Target, a MoaD/ThiS family protein from Desulfarculaceae: MRVELSQAFEKAAGVPCLDISLPGPVSLRELLELLARERAFFAKYLSYQDDALLGAHLSVFCAGRLLKLDDAVDDGDTVKLFLPVTGG

Starting nanobody (numbered sequentially, not by an antibody scheme): QVQLQESGGGLVQPGGSLRLSCAASGSISSFYWLGWYRQPPGKQREWVAFILGNFPNTYADSVKGRFAISRDNAKNTVYLQMNDLKPEDTAVYYCNAPRISSRSWGQGTQVTVSS

Predicted complex (target, then binder):
């Protein structure tokens, strides 16, 4: 699967995108563990155990849909990672 | 480069059991995920079961309750225990892992469930 990073994430992570091999359909929670294993930068997101807490720090989109921790993604998907909009 | 070799397939009657093995040429302890897949006759390859980190193992709906995936890091082997086999489980079975999956598949092991 492909993980695309917003410009703000690209600067912090040091790459514009990542390609990750998935074993099959995985939850966003499982994807974050895989991302952290690929790049230590993502390890900070593992501490956000519920959707509200995660959503304050990270927005993850797949096919135009905002993902929750228990939503699944597949190896053929592209996900986009953004910093959440502040002030709202 | 770690290589995977599938074995344990065969001909079995409906309701029977088989245990498939996936032997690695090197250490599998660092693999964060390991999976079993199958290709039924005339169909595309599909995932069957996988191990991912410390999460509960994941199974396709068609095999839940009948199949169990496991790993033995000391033997560098992944297993698929298949119980209550049905004719629709007939397929070539493959294993895969992150470091081996440049999308190269082995020969697999044939499982045939026939009365």

All structures and effects described here were predicted by computer, with nothing measured in the lab.

## Mutant 1: T58N

T58N, in CDR2, increased predicted affinity over the starting nanobody. Threonine had only grazed E30 on the target's helix, whereas asparagine formed a hydrogen bond to it. The asparagine amide reaches farther than the threonine hydroxyl, which probably brought a donor within range of the carboxylate. This mutant became the template, meaning the best design so far and the basis for further changes.

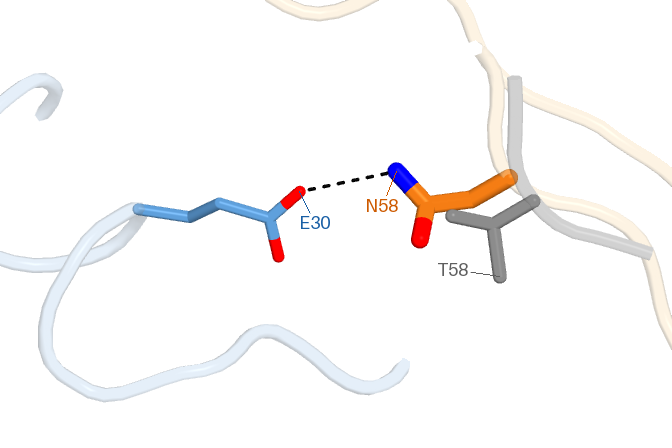
T58N beside target E30, with the old side chain in gray, the new one in orange and the target in blue. In every panel, a dashed line is a polar contact in that particular model; the text follows the consensus of the predictions, so the two can differ.

## Mutant 2: R103P

Predicted affinity stayed about level with R103P, in CDR3. Although the arginine had formed a salt bridge with target D75 in the starting design, it had no stable contact in the template, and proline made none either. There was apparently little to lose here at this stage. The template kept R103.

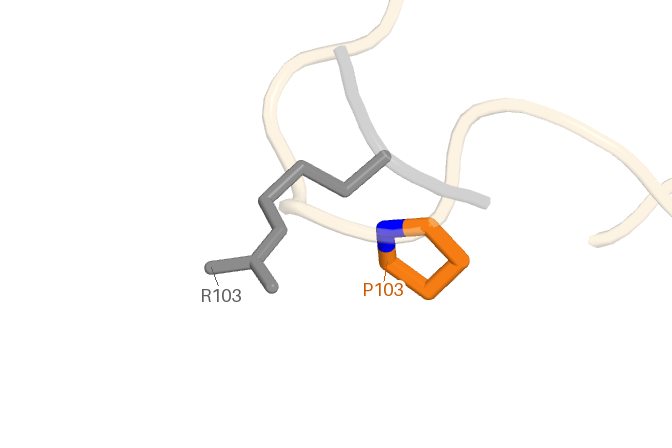
R103P, with no target residue near enough to be drawn.

## Mutant 3: W33M

The CDR1 change W33M decreased predicted affinity. Tryptophan had lain against target S21, L22 and P23 and donated a hydrogen bond to the S21 backbone. Methionine touched target P23 and L34 instead, and binder P98 gained a contact with P23. Methionine is hydrophobic but has neither a broad ring nor a side-chain donor, and the new contacts seemingly could not replace those features. W33 was retained.

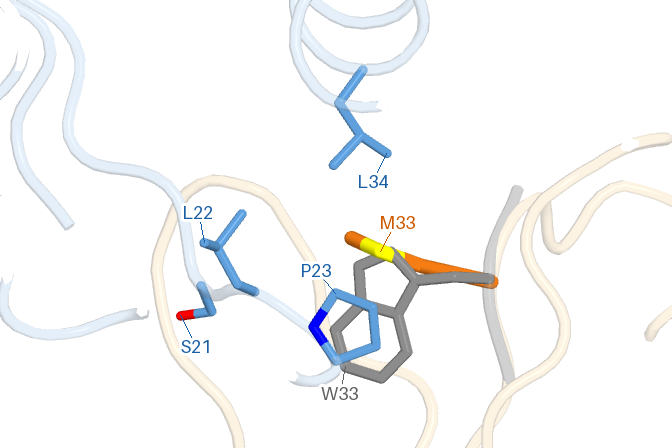
W33M with target S21, L22, P23 and L34.

## Mutant 4: W33V and F50W

Combining W33V in CDR1 with F50W in CDR2 caused a large decrease in predicted affinity. In the template, W33 had covered target S21 to P23, and F50 had rested on target P23, G24 and V26. The mutant could not be placed reliably on the target, so its contacts were unknown. Losing the ring and hydrogen bond of W33 was a plausible cause, but this pair could not separate the two effects. The mutant was set aside.

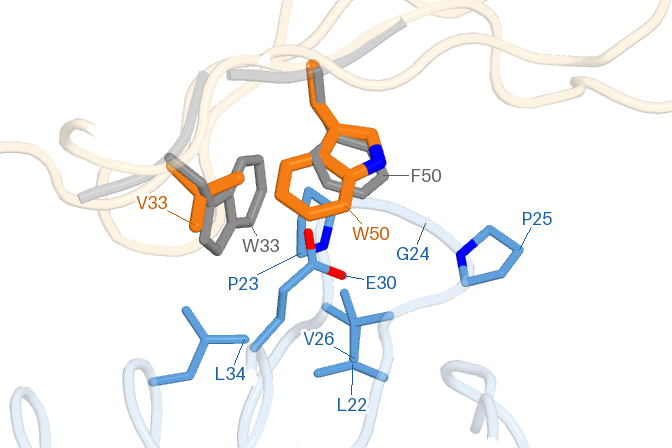
W33V and F50W laid onto the template's pose, with target L22 to V26, E30 and L34.

## Mutant 5: F55Y

With F55Y, in CDR2, predicted affinity decreased sharply. Phenylalanine had sat against R29, E30 and E33 of the target's helix, charged residues whose carbon stems can support a nonpolar ring. Tyrosine adds only a hydroxyl, yet no dependable binding arrangement emerged. The site may have lacked room for that group or a partner to satisfy it. The template was unchanged.

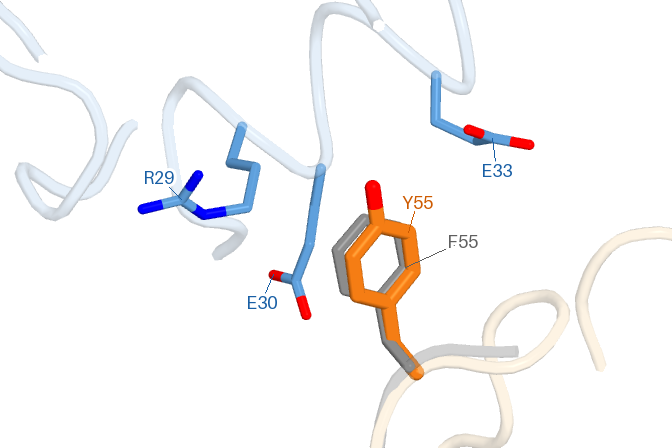
F55Y next to target R29, E30 and E33.

## Mutant 6: W33Y and N58S

W33Y and N58S together greatly decreased predicted affinity. Both replaced residues had made hydrogen bonds, W33 to the backbone of target S21 and N58 to target E30, and the mutant's position on the target was uncertain. Tyrosine and serine can also donate hydrogen bonds, but their different shapes may have put the donors out of place. Neither change could be blamed individually, and neither was kept.

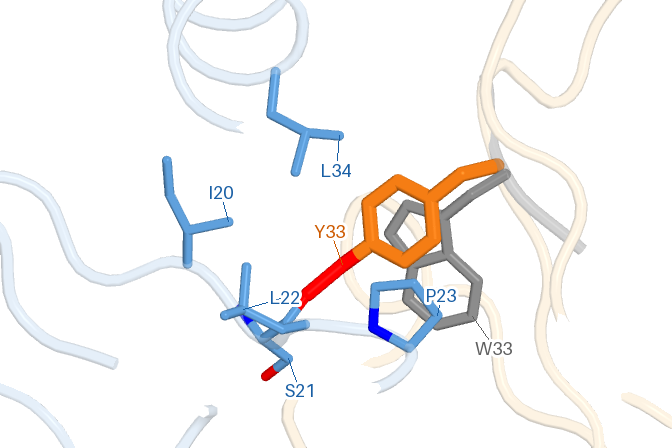
W33Y with target I20, S21, L22, P23 and L34.

## Mutant 7: Y32P and F50N

The mutant carrying Y32P in CDR1 and F50N in CDR2 showed a steep decrease in predicted affinity. Y32 had leaned on L34 and R37 of the target's helix, and F50 on P23, G24 and V26 of its loop. No trustworthy complex was predicted without them. Two aromatic surfaces were lost at once, and proline may also have distorted CDR1, so the share of each change was unclear. Both were discarded.

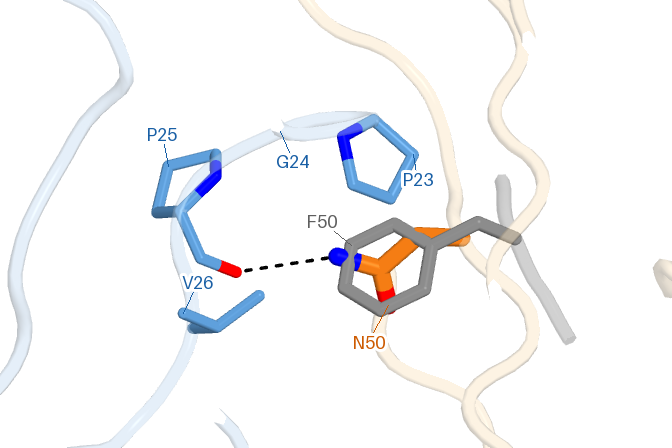
F50N beside target P23, G24, P25 and V26.

## Mutant 8: L52S

L52S, in CDR2, strongly decreased predicted affinity. Leucine had spanned P23 in the target's loop and E30 and L34 in its helix, while the serine mutant had no well-defined placement. A small polar side chain probably left this largely nonpolar space unfilled. Because the change was made alone, it pointed to L52 as an important part of the interface, and the leucine stayed.

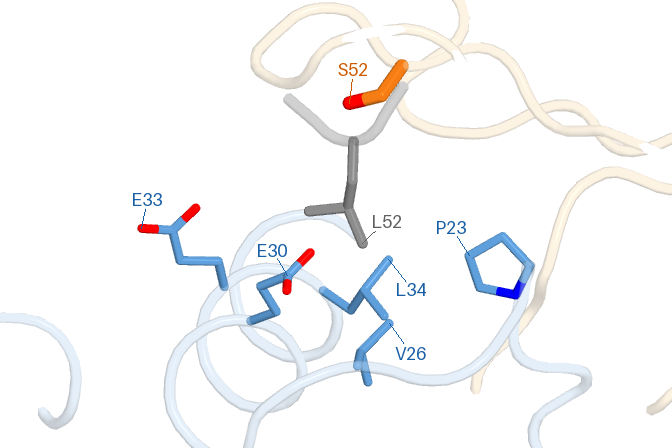
L52S among target P23, V26, E30, E33 and L34.

## Mutant 9: S101Y

S101Y, in CDR3, left predicted affinity essentially unchanged. Neither serine nor the much larger tyrosine held a consistent contact with the target, so the added ring apparently found nothing to rest on. The hydrogen bond from binder W33 to the backbone of target S21 dropped out, and the contacts did not explain why this carried no evident cost. The template kept S101.

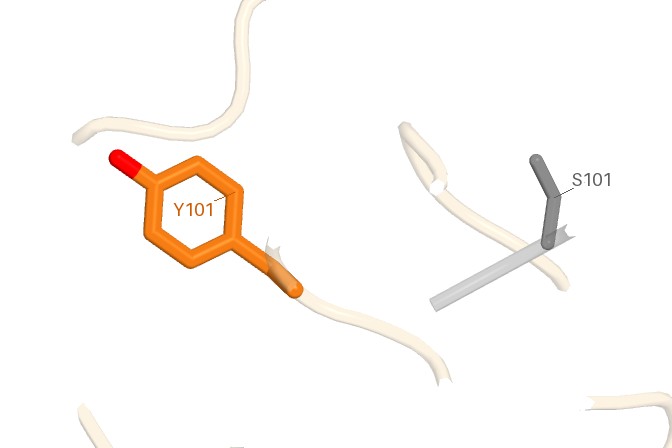
S101Y with the old binder laid onto the new pose and no target residue close enough to show.

## Mutant 10: W33L

Predicted affinity decreased markedly with W33L. The tryptophan's contacts with target S21, L22 and P23 gave way to a complex too uncertain to interpret. Like methionine, leucine is hydrophobic but offers no flat ring and no side-chain hydrogen bond. The two single changes together suggested that hydrophobicity alone was not enough at this position, and W33 remained.

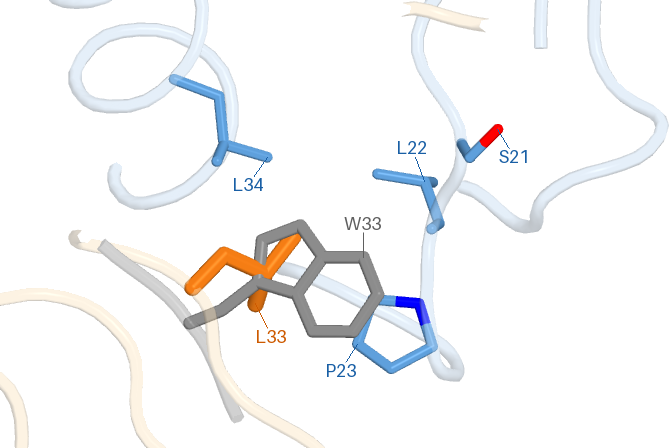
W33L near target S21, L22, P23 and L34.

## Mutant 11: F50W and I100G

Pairing F50W in CDR2 with I100G in CDR3 increased predicted affinity. Tryptophan preserved the phenylalanine's contacts with target P23, G24 and V26, extended to E30 and formed a hydrogen bond to the P25 backbone. Binder position 100 had no lasting contact before or after. Elsewhere, binder R103 gained a hydrogen bond to the backbone of target L22, while L52 lost its contact with target P23 and N58 its hydrogen bond to target E30.

The larger ring and its NH donor offered a likely explanation, although glycine may have helped by letting CDR3 shift, and neither change was tested alone. The result also suggested that W33V had been the main liability in mutant 4. This design became the template, carrying T58N, F50W and I100G.

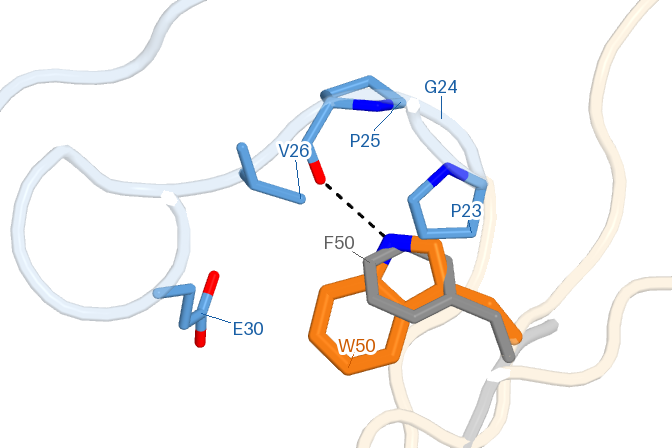
F50W with target P23, G24, P25, V26 and E30.

## Mutant 12: N58K

On the new template, N58K brought a large decrease in predicted affinity. Asparagine by now only brushed target P25, and lysine formed a salt bridge with target E30. However, binder W50 lost both its contact with E30 and its hydrogen bond to the P25 backbone. The long lysine may have competed with the tryptophan for space, so that an attractive charge pair cost more than it returned. N58 was kept.

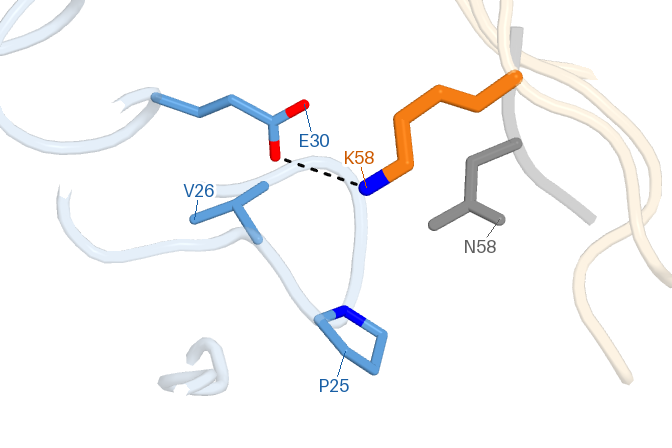
N58K beside target P25, V26 and E30.

## Mutant 13: F55R

F55R decreased predicted affinity by a wide margin. Arginine might seem suited to target E30 and E33, but the phenylalanine had also touched target R29, and the mutant could not be positioned with any certainty. Repulsion from R29 was possible. Taken with F55Y, though, the result more simply suggested a preference for a plain nonpolar ring. The template retained F55.

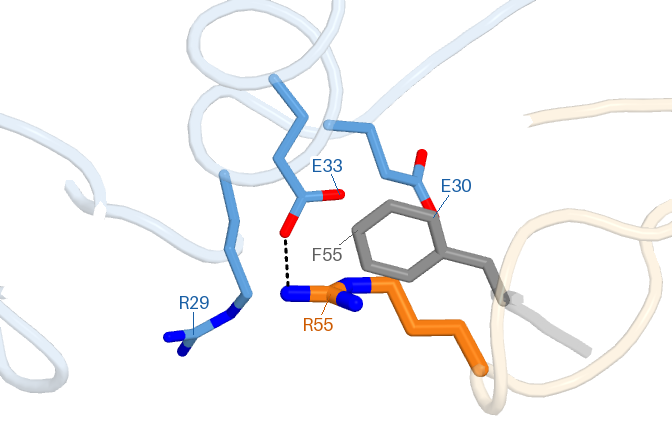
F55R with target R29, E30 and E33.

## Mutant 14: N58P

After N58P, predicted affinity decreased steeply. The asparagine's only contact had been a glancing one with target P25, so lost contacts did not account for the mutant's lack of a reliable binding mode. Proline restricts the backbone and removes its NH, and it may have disturbed the structure supporting the other CDR2 residues. The change was dropped.

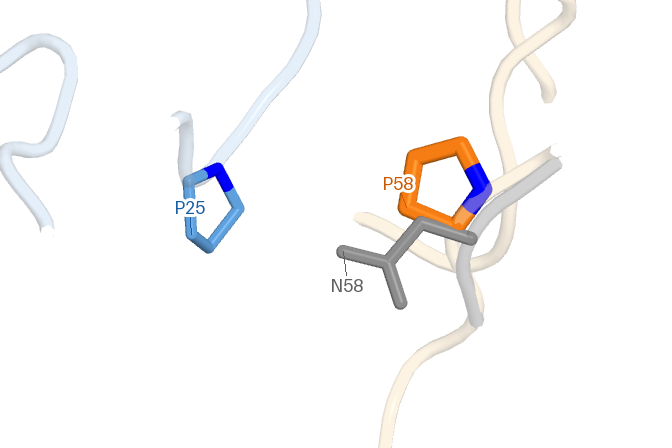
N58P laid onto the template's pose, next to target P25.

## Mutant 15: F55Y

F55Y, this time in the template containing W50 and G100, again greatly decreased predicted affinity. Phenylalanine had still rested on target R29, E30 and E33, and with tyrosine the complex was once more poorly defined. The same outcome in two backgrounds strengthened the inference that the site could not accommodate the hydroxyl. F55 stayed in place.

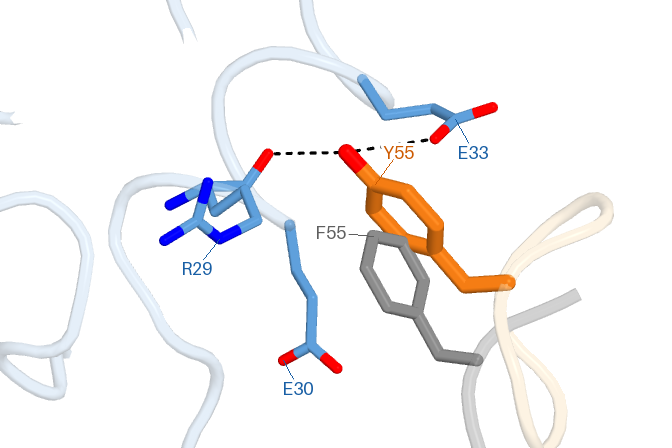
F55Y alongside target R29, E30 and E33.

## Mutant 16: P98G

Predicted affinity increased with P98G, in CDR3. Proline had made no stable contact and glycine only skimmed target S21, so the main differences lay elsewhere. Binder G100 gained a backbone-to-backbone hydrogen bond with S21, which sits in a target strand. Binder Y32 moved its hydrogen bond and packing from target E33 to E38, and W50 lost contact with target G24.

Replacing rigid proline with flexible glycine probably allowed CDR3 to settle against the strand, an example of a residue mattering through loop shape. P98G was carried into the template.

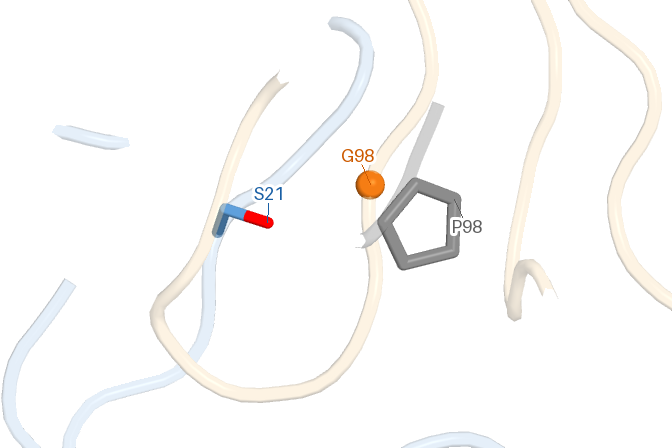
P98G near target S21.

## Mutant 17: W33L and R103L

W33L combined with R103L sharply decreased predicted affinity. In the template, W33 had bonded to the backbone of target S21 and lain against S21, L22, P23 and L34. R103 had bonded to the backbone of target L22 and formed a salt bridge with D75. Leucine side chains can make none of those polar interactions, and no credible complex was predicted. Since W33L alone had already been very damaging, the cost of R103L remained unknown. Neither change was kept.

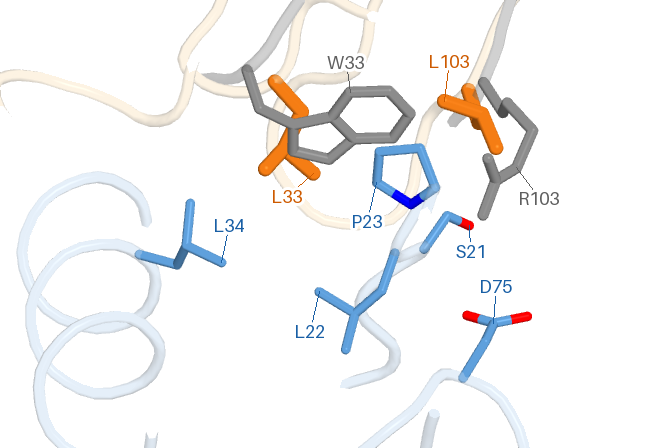
W33L and R103L with target S21, L22, P23, L34 and D75.

## The final design

Mutant 16 was the best design overall. It carried F50W, T58N, P98G and I100G, and its predicted affinity was far higher than that of the starting nanobody, with a confidently modelled interface.

Final sequence: QVQLQESGGGLVQPGGSLRLSCAASGSISSFYWLGWYRQPPGKQREWVAWILGNFPNNYADSVKGRFAISRDNAKNTVYLQMNDLKPEDTAVYYCNAGRGSSRSWGQGTQVTVSS

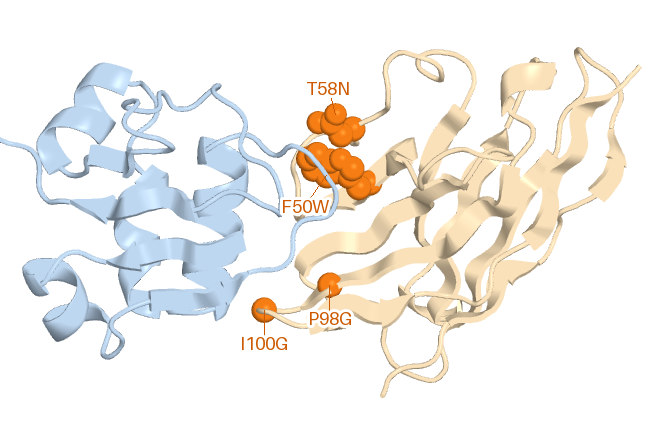
The whole final complex, with the target in pale blue, the binder in pale orange and the side chains that differ from the start as orange spheres.

## What the target wanted from a binder

The predictions favored large aromatic and hydrophobic side chains over the target's S21 to V26 stretch and adjoining helix. Binder position 33 did best as tryptophan, which combined broad packing with a hydrogen bond to the target backbone. Leucine at 52 bridged target P23 and L34, and phenylalanine at 55 covered target R29, E30 and E33. Tryptophan at 50 reached target P23, V26 and E30, though its benefit was seen only together with I100G. Binder Y32 engaged the helix, and framework residues Y37 and W47 the loop, but none of these three was tested individually.

Around this core, the predictions favored asparagine at binder position 58 and a flexible CDR3 with glycines at 98 and 100. In the final model, G100 and S102 used their backbones to bond with target S21, S101 touched target D19, and R103 linked the backbone of target L22 with D75.

The predictions disfavored aliphatic replacements at binder position 33, serine at 52, tyrosine or arginine at 55, and lysine or proline at 58. Although the target's helix presented several glutamates, both changes that put a positive charge near them greatly decreased predicted affinity, suggesting that preserving the aromatic packing mattered more than adding a salt bridge.